# Sequence changes in a minibinder against a DUF413 domain-containing protein

The target is a DUF413 domain-containing protein from Aeromonadales.

Target sequence: MSFESEKPFNDFQHFARGIRRSGEFSIRESNLLEQCGTAMMELHKGIRKPKDETEEVFLKQLNSAEVITDPYAKVFKKYLQVIQPRHLHRLCSVGSDDDIGDFNSSSSSEDSNID

Starting binder sequence: HFSFEAYLLNYEIEPYNIFAYLSFIVNGREYFMILRFKKEDSYEAQSEAGIIRRARRAAIRIARELRRANQ

Co-folded model of the target and the binder:
Amino acid sequence: MSFESEKPFNDFQHFARGIRRSGEFSIRESNLLEQCGTAMMELHKGIRKPKDETEEVFLKQLNSAEVITDPYAKVFKKYLQVIQPRHLHRLCSVGSDDDIGDFNSSSSSEDSNID
Amino acid sequence: HFSFEAYLLNYEIEPYNIFAYLSFIVNGREYFMILRFKKEDSYEAQSEAGIIRRARRAAIRIARELRRANQ
């Protein structure tokens, strides 16, 4: 069975009353996170490798800019978004009066191991 | 009128990867993206400054693609 783990997932650090009572997730989303969240986190962090196609699709969609159709990736990406702090650093801004400087700087591609 | 802002919300350094969590605001709508960078042996590549540079480069590439698509 995909996303097997020995422990249910929780995150009382970010949700003092639990995921289900947070107001951020539907009942279905909360069930998926509580049942599968530990495995999702381990796969995301690379602690374990995907064992089947379901887990492979999850990771592919989680790390993609494309529209997410996988319900596991959709809920876990939402969870990751909700728990992030406010922004750490502004990276860029385009479409303001000063976008010329930001956008016209080096356009050369540098190899990066972005998926 | 096209507008784009990108923010690094957080990053995590794991044994083999560095994850950067980004927020994009494109024409007023917020989007969330996870970038996964291969971990390098260099001190600089694993420093906050190095991670910010990699995230900024990726964000600029995304901004150019979105601007082109929005024309």
């Amino acid at each position: 069975m995909s996303f097997e783990s020995e422990k249910p997932f929780n995150d009382f650090q970010h949700f003092a009353r639990g995921i289900r009572r947070s107001g951020e997730f539907s009942i279905r989303e909360s069930n998926l996170l509580e049942q599968c969240g530990t495995a999702m986190m381990e796969l995301h962090k690379g602690i374990r490798k995907p064992k089947d196609e379901t887990e492979e699709v999850f990771l592919k969609q989680l790390n993609s800019a494309e529209v997410i159709t996988d319900p596991y990736a959709k809920v876990f990406k939402k969870y990751l978004q909700v728990i992030q702090p406010r922004h750490l650093h502004r990276l860029c801004s385009v479409g303001s009066d000063d976008d010329i400087g930001d956008f016209n700087s080096s356009s050369s591609s540098e190899d990066s191991n972005i998926d | 009128h096209f507008s784009f802002e990108a923010y690094l919300l957080n990053y995590e350094i794991e044994p083999y990867n560095i994850f950067a969590y980004l927020s994009f605001i494109v024409n007023g709508r917020e989007y969330f993206m996870i970038l996964r960078f291969k971990k390098e042996d260099s001190y600089e590549a694993q420093s906050e400054a190095g991670i910010i540079r990699r995230a900024r480069r990726a964000a600029i590439r995304i901004a150019r693609e979105l601007r082109r698509a929005n024309q």

All structures and effects on binding described here are computed predictions, not measurements.

## L9R and R36M

L9, in the binder's first strand, rests against target Q84 and H87, while R36, in the third strand, forms a salt bridge with target D115. After L9R and R36M, the binder is predicted to hold the target more tightly than the starting design does.

R9 still lies against target Q84 and adds hydrogen bonds to the backbone of Q81, Q84 and P85, which a leucine side chain cannot make. M36 has no lasting contact. The new bonds plausibly outweigh the lost salt bridge, though this mutant does not separate the swaps. It becomes the working design.

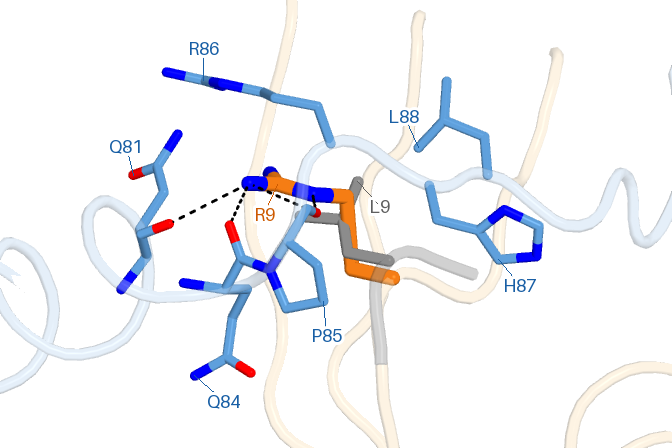
L9R beside target Q81, Q84 and P85, with the old side chain in gray, the new one in orange and target residues in blue. Each close-up shows one of several predicted models, with close polar atoms joined by dashes; the text follows the consensus of the predictions, so the two can differ.

## F2D and F37Q

Binder F2, in the N-terminal loop, grazes target V94, G95 and S96, and F37, in the third strand, has no regular target partner. With F2D and F37Q, predicted affinity is far lower than that of the working design.

The mutant cannot be placed reliably on the target and is dropped. Replacing aromatic rings with polar groups may loosen the binder's fold, and the aspartate may also be repelled by the target's acidic tail.

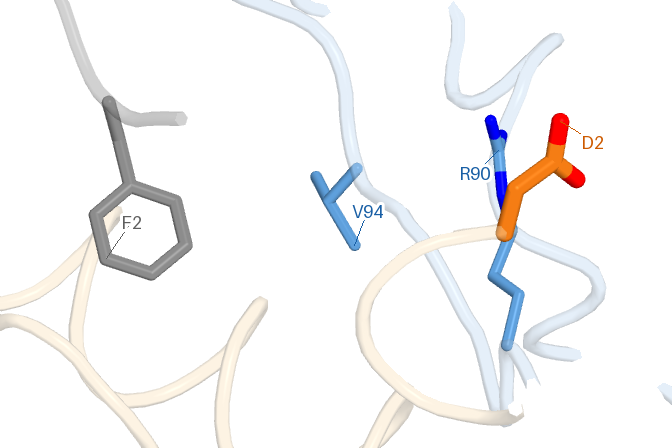
F2D near target R90 and V94, with the mutant laid onto the earlier design's pose.

## I34M and M36Y

In the binder's third strand, I34 touches target L62, while M36 makes no persistent contact. The prediction is that I34M with M36Y weakens binding.

M34 reaches target L80 as well as L62, and Y36 finds no partner, so the contacts do not explain the loss. One possibility is that flexible methionine supports the strand less well than β-branched isoleucine. Neither swap is kept.

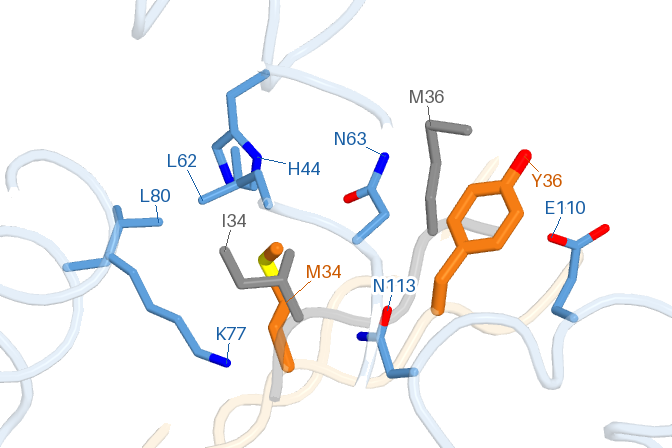
I34M and M36Y with nearby target residues, including L62, N63 and L80.

## L8H and Y21H

Binder L8, in the first strand, pairs its backbone with target H89 and leans on L91. Y21, in the second strand, hydrogen-bonds to target H44 and touches Q84. In the presence of L8H and Y21H, modelled binding is greatly diminished.

No dependable pose emerges, and the working design stands. Histidine is probably too polar to replace leucine against target L91, and may be too short to reproduce the tyrosine's hydrogen bond. Either swap could be responsible.

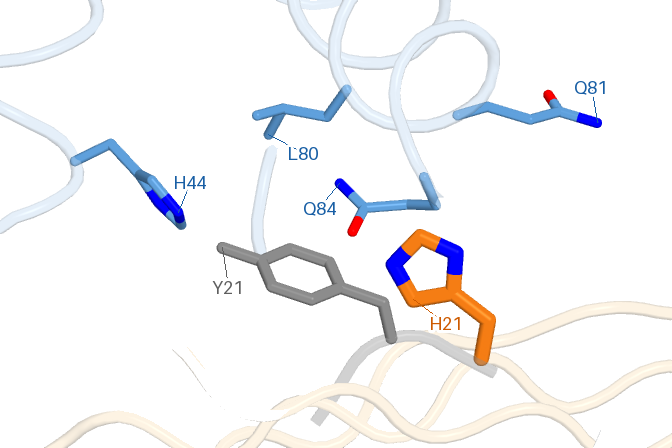
Y21H among target H44, L80, Q81 and Q84, with the mutant laid onto the earlier design's pose.

## A55I and R61K

On the binder's helix, A55 sits against target L91, and R61 brushes target D111, S112 and N113. For A55I with R61K, predicted binding deteriorates sharply.

The binding mode becomes uncertain, and both swaps are discarded. Lysine preserves the charge at a marginal contact, so crowding by the larger isoleucine near target L91 seems the likelier cause, although it is not tested alone.

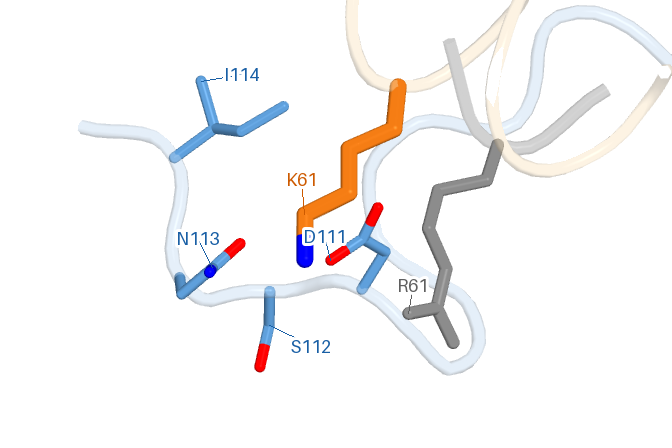
R61K beside target D111, S112, N113 and I114.

## S23L

S23 lies in the binder's second strand and has no sustained contact with the target. S23L is predicted to benefit binding.

L23 now meets target L88, and the pose shifts, with binder Y7 gaining contact with target H89. Leucine probably gives L88 a nonpolar surface that the small, polar serine cannot offer. The swap joins the working design.

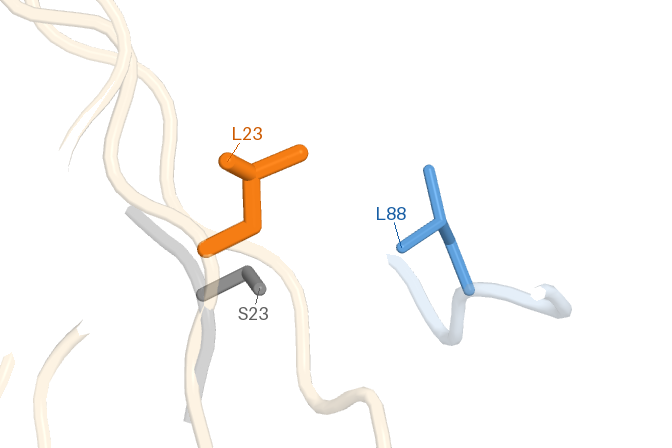
S23L beside target L88.

## S3R and I60M

Binder S3, in the N-terminal loop, only skims target V94, while I60, on the helix, contacts target C92. After S3R and I60M, the binder is expected to hold the target about as tightly as the working design does.

In a shifted pose, M60 touches both C92 and V94, and R3 makes only glancing contact with V94 and G95. Methionine's extra reach may be offset by its flexibility, or the swaps may cancel each other. The working design is unchanged.

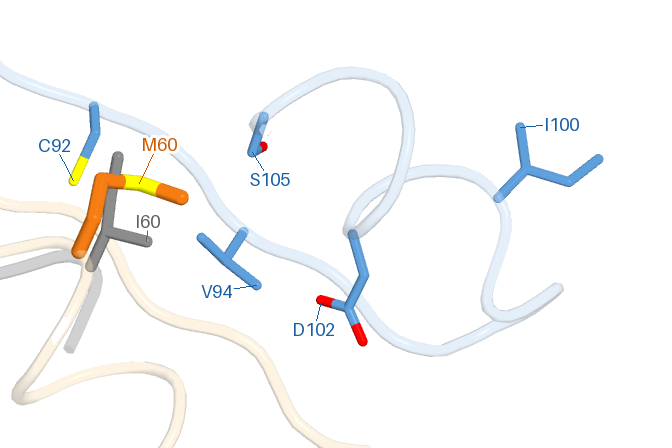
I60M with surrounding target residues, including C92 and V94.

## R9L

Binder R9 hydrogen-bonds to the backbone of target Q81, Q84 and P85, and lies along Q84 and L88. With R9L, which restores the starting residue, computed affinity is lower than that of the working design.

Leucine still touches Q84 and L88, but the hydrogen bonds disappear, the pose moves, and binder A63 loses contact with target V94. This single swap supports a contribution from arginine itself, probably through its guanidinium group meeting exposed carbonyls where a target helix gives way to a loop. R9 stays.

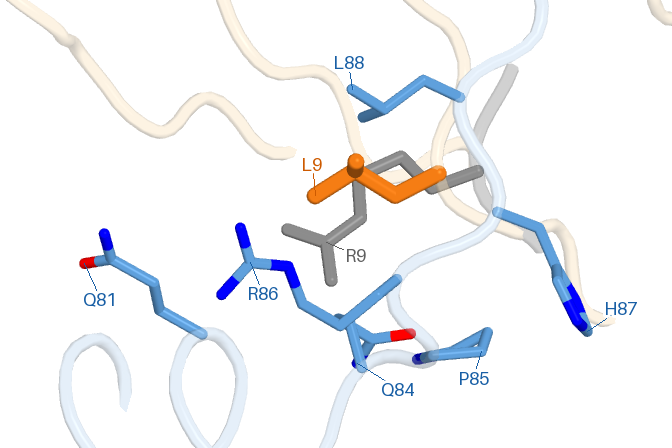
R9L beside target Q81 and the loop from Q84 to L88.

## F4G and R53M

F4, in the binder's first strand, covers target C92 and V94 and pairs its backbone with V94. R53, on the helix, has no stable target contact. The expectation is that F4G with R53M weakens binding.

G4 keeps the backbone hydrogen bond but loses the side-chain packing, and M53 remains unengaged. The pose shifts, and binder A6 no longer packs against target L91. Loss of the ring and a more flexible strand are likely causes, though R53M may contribute. Both swaps are set aside.

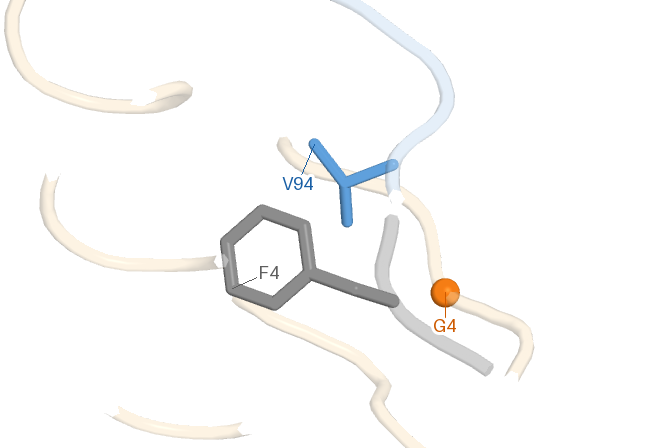
F4G beside target V94, with the old binder laid onto the new pose.

## E14A and R57L

Binder E14, in a loop, lies against target K45 and forms a salt bridge with it, while R57, on the helix, has no consistent target partner. In the presence of E14A and R57L, predicted binding is much reduced.

The mutant has no well-defined placement and is not retained. Alanine cannot form the salt bridge, and leucine may disturb the binder by replacing a charge with a hydrophobic group. Their shares in the loss are unresolved.

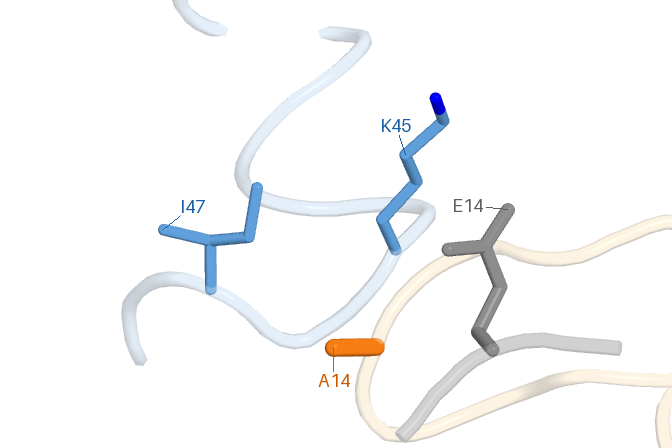
E14A near target K45 and I47, with the mutant laid onto the earlier design's pose.

## R9L and M36R

Binder R9 bonds to the target backbone at Q81, Q84 and P85 and touches Q84 and L88, while M36 just reaches target N63. When R9L and M36R restore both starting residues, modelled binding deteriorates.

R36 rests on N63 and regains its salt bridge with target D115. L9 keeps the packing but not the hydrogen bonds, and binder A6 and L23 lose their packing against target L91 and L88, respectively. The salt bridge apparently cannot make up for losing R9, so the working design keeps R9 and M36.

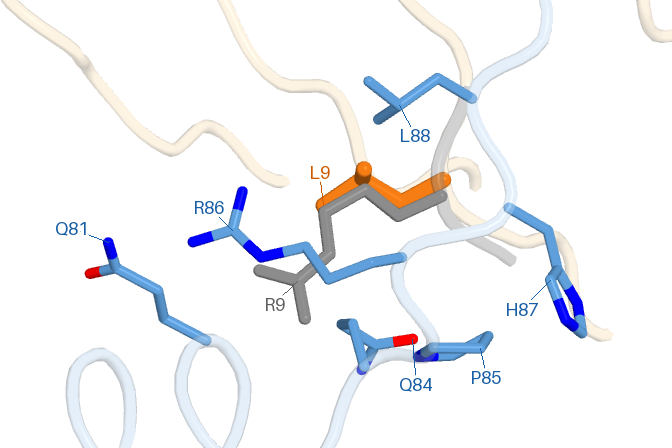
R9L with target Q81, Q84, P85 and L88 among its neighbours.

## S3R and F24I

Binder S3 lightly touches target V94, and F24, in the second strand, makes no lasting target contact. Together, S3R and F24I are predicted to be beneficial to binding.

R3 only grazes V94 and G95, and I24 gains no partner, so direct contacts do not explain the gain. S3R brings no net benefit alongside I60M, which hints that I24 helps, perhaps by adjusting the binder's internal packing. Neither swap is tested alone, and both enter the working design.

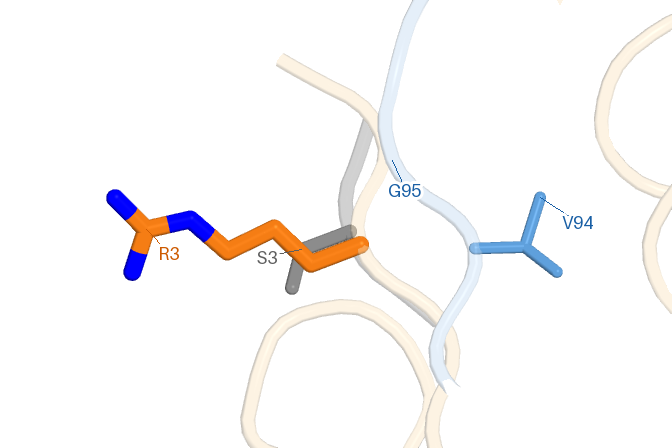
S3R beside target V94 and G95.

## F2L and A63K

Binder F2 now hydrogen-bonds through its backbone to target S96, and A63, on the helix, sits against target V94. After F2L and A63K, the binder is predicted to hold the target far more loosely than the working design does.

No reliable arrangement is found, and the mutant is dropped. A long, charged lysine may fit poorly where alanine meets valine. Leucine could still make the backbone bonds, but might lack support that the ring gives the loop.

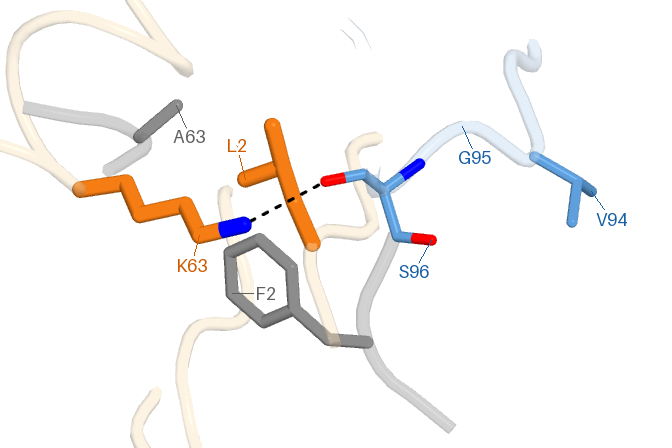
F2L and A63K near target V94, G95 and S96.

## E5Q and Y7W

In the binder's first strand, E5 brushes target C92 and S93, while Y7 nestles against target L88, H89 and R90. With E5Q and Y7W, computed affinity is far below that of the working design.

The pose is unresolved, and neither swap is kept. Tryptophan may be too bulky for the tyrosine's site, and glutamine removes a charge that pairs with target R90 in the starting design.

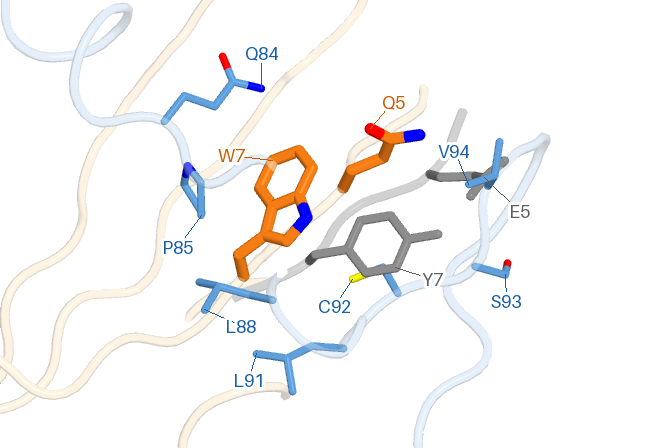
Y7W and E5Q with nearby target residues, including L88, L91, C92 and S93.

## Y7N and R9N

Binder Y7 lies against target L88, H89 and R90, and R9 bonds to the target backbone at Q81, Q84 and P85. The prediction is that Y7N with R9N greatly weakens binding.

This mutant lacks a trustworthy pose and is discarded. Asparagine offers neither tyrosine's broad ring nor arginine's reach, so the first strand probably loses much of its contact with the target loop.

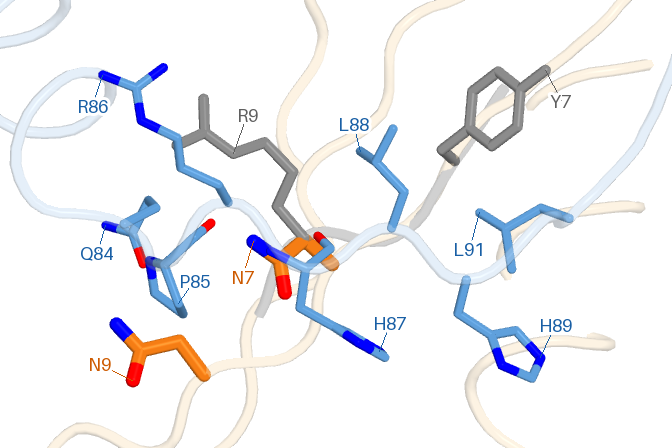
R9N and Y7N near target Q84 through H89, with the mutant laid onto the earlier design's pose.

## F32L and R64E

F32, in the binder's third strand, spans target K77, L80, Q81 and Q84 and makes a backbone hydrogen bond to K77. R64, on the helix, has no persistent target contact. In the presence of F32L and R64E, modelled binding is severely diminished.

The complex cannot be modelled with confidence, and the working design stands. Leucine may cover too little of this patch, while the charge reversal could repel the target's acidic tail or upset the binder's helix.

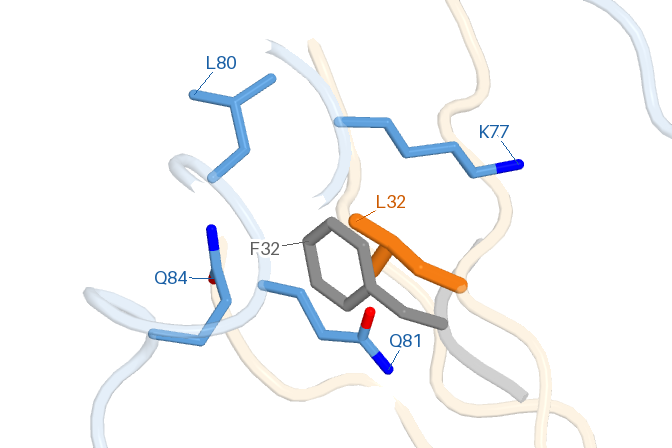
F32L beside target K77, L80, Q81 and Q84.

## S3R, L9R, S23L, F24I and R36M together

The best design carries these five swaps. It is predicted to bind far better than the starting design, with a confidently modelled interface.

Final binder sequence: HFRFEAYLRNYEIEPYNIFAYLLIIVNGREYFMILMFKKEDSYEAQSEAGIIRRARRAAIRIARELRRANQ

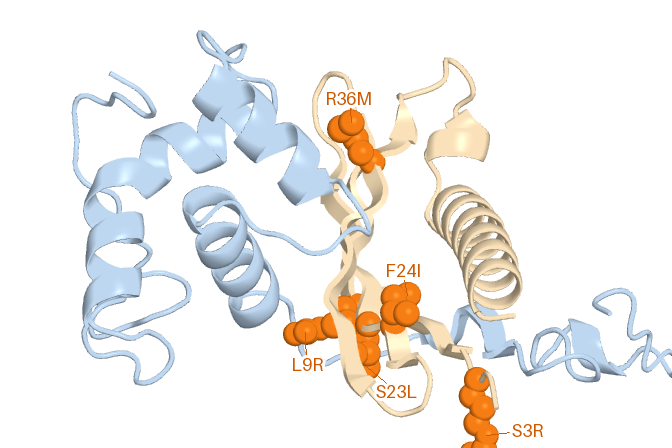
The final complex, with the target in pale blue, the binder in pale orange and side chains that differ from the start as orange spheres.

The predictions favor a binder whose first strand pairs its backbone with the target strand from H89 to V94, with nonpolar side chains covering target L88, L91, C92 and V94. The clearest preferences come from single swaps: arginine at binder position 9, a long hydrogen-bond donor that reaches the target backbone at Q81, Q84 and P85, and leucine at position 23 against target L88.

Paired swaps give less certain support for aromatic rings at binder positions 2, 4, 7, 21 and 32, aliphatic side chains at 8, 24 and 34, and glutamate at 14 near target K45. They also suggest keeping small alanines at 55 and 63, where the binder's helix meets target L91 and V94.

The predictions disfavor mutants that enlarge those alanines, shrink the contacting rings, enlarge Y7 or put polar groups at nonpolar contacts. They also argue against trading binder R9's hydrogen bonds for a salt bridge to target D115.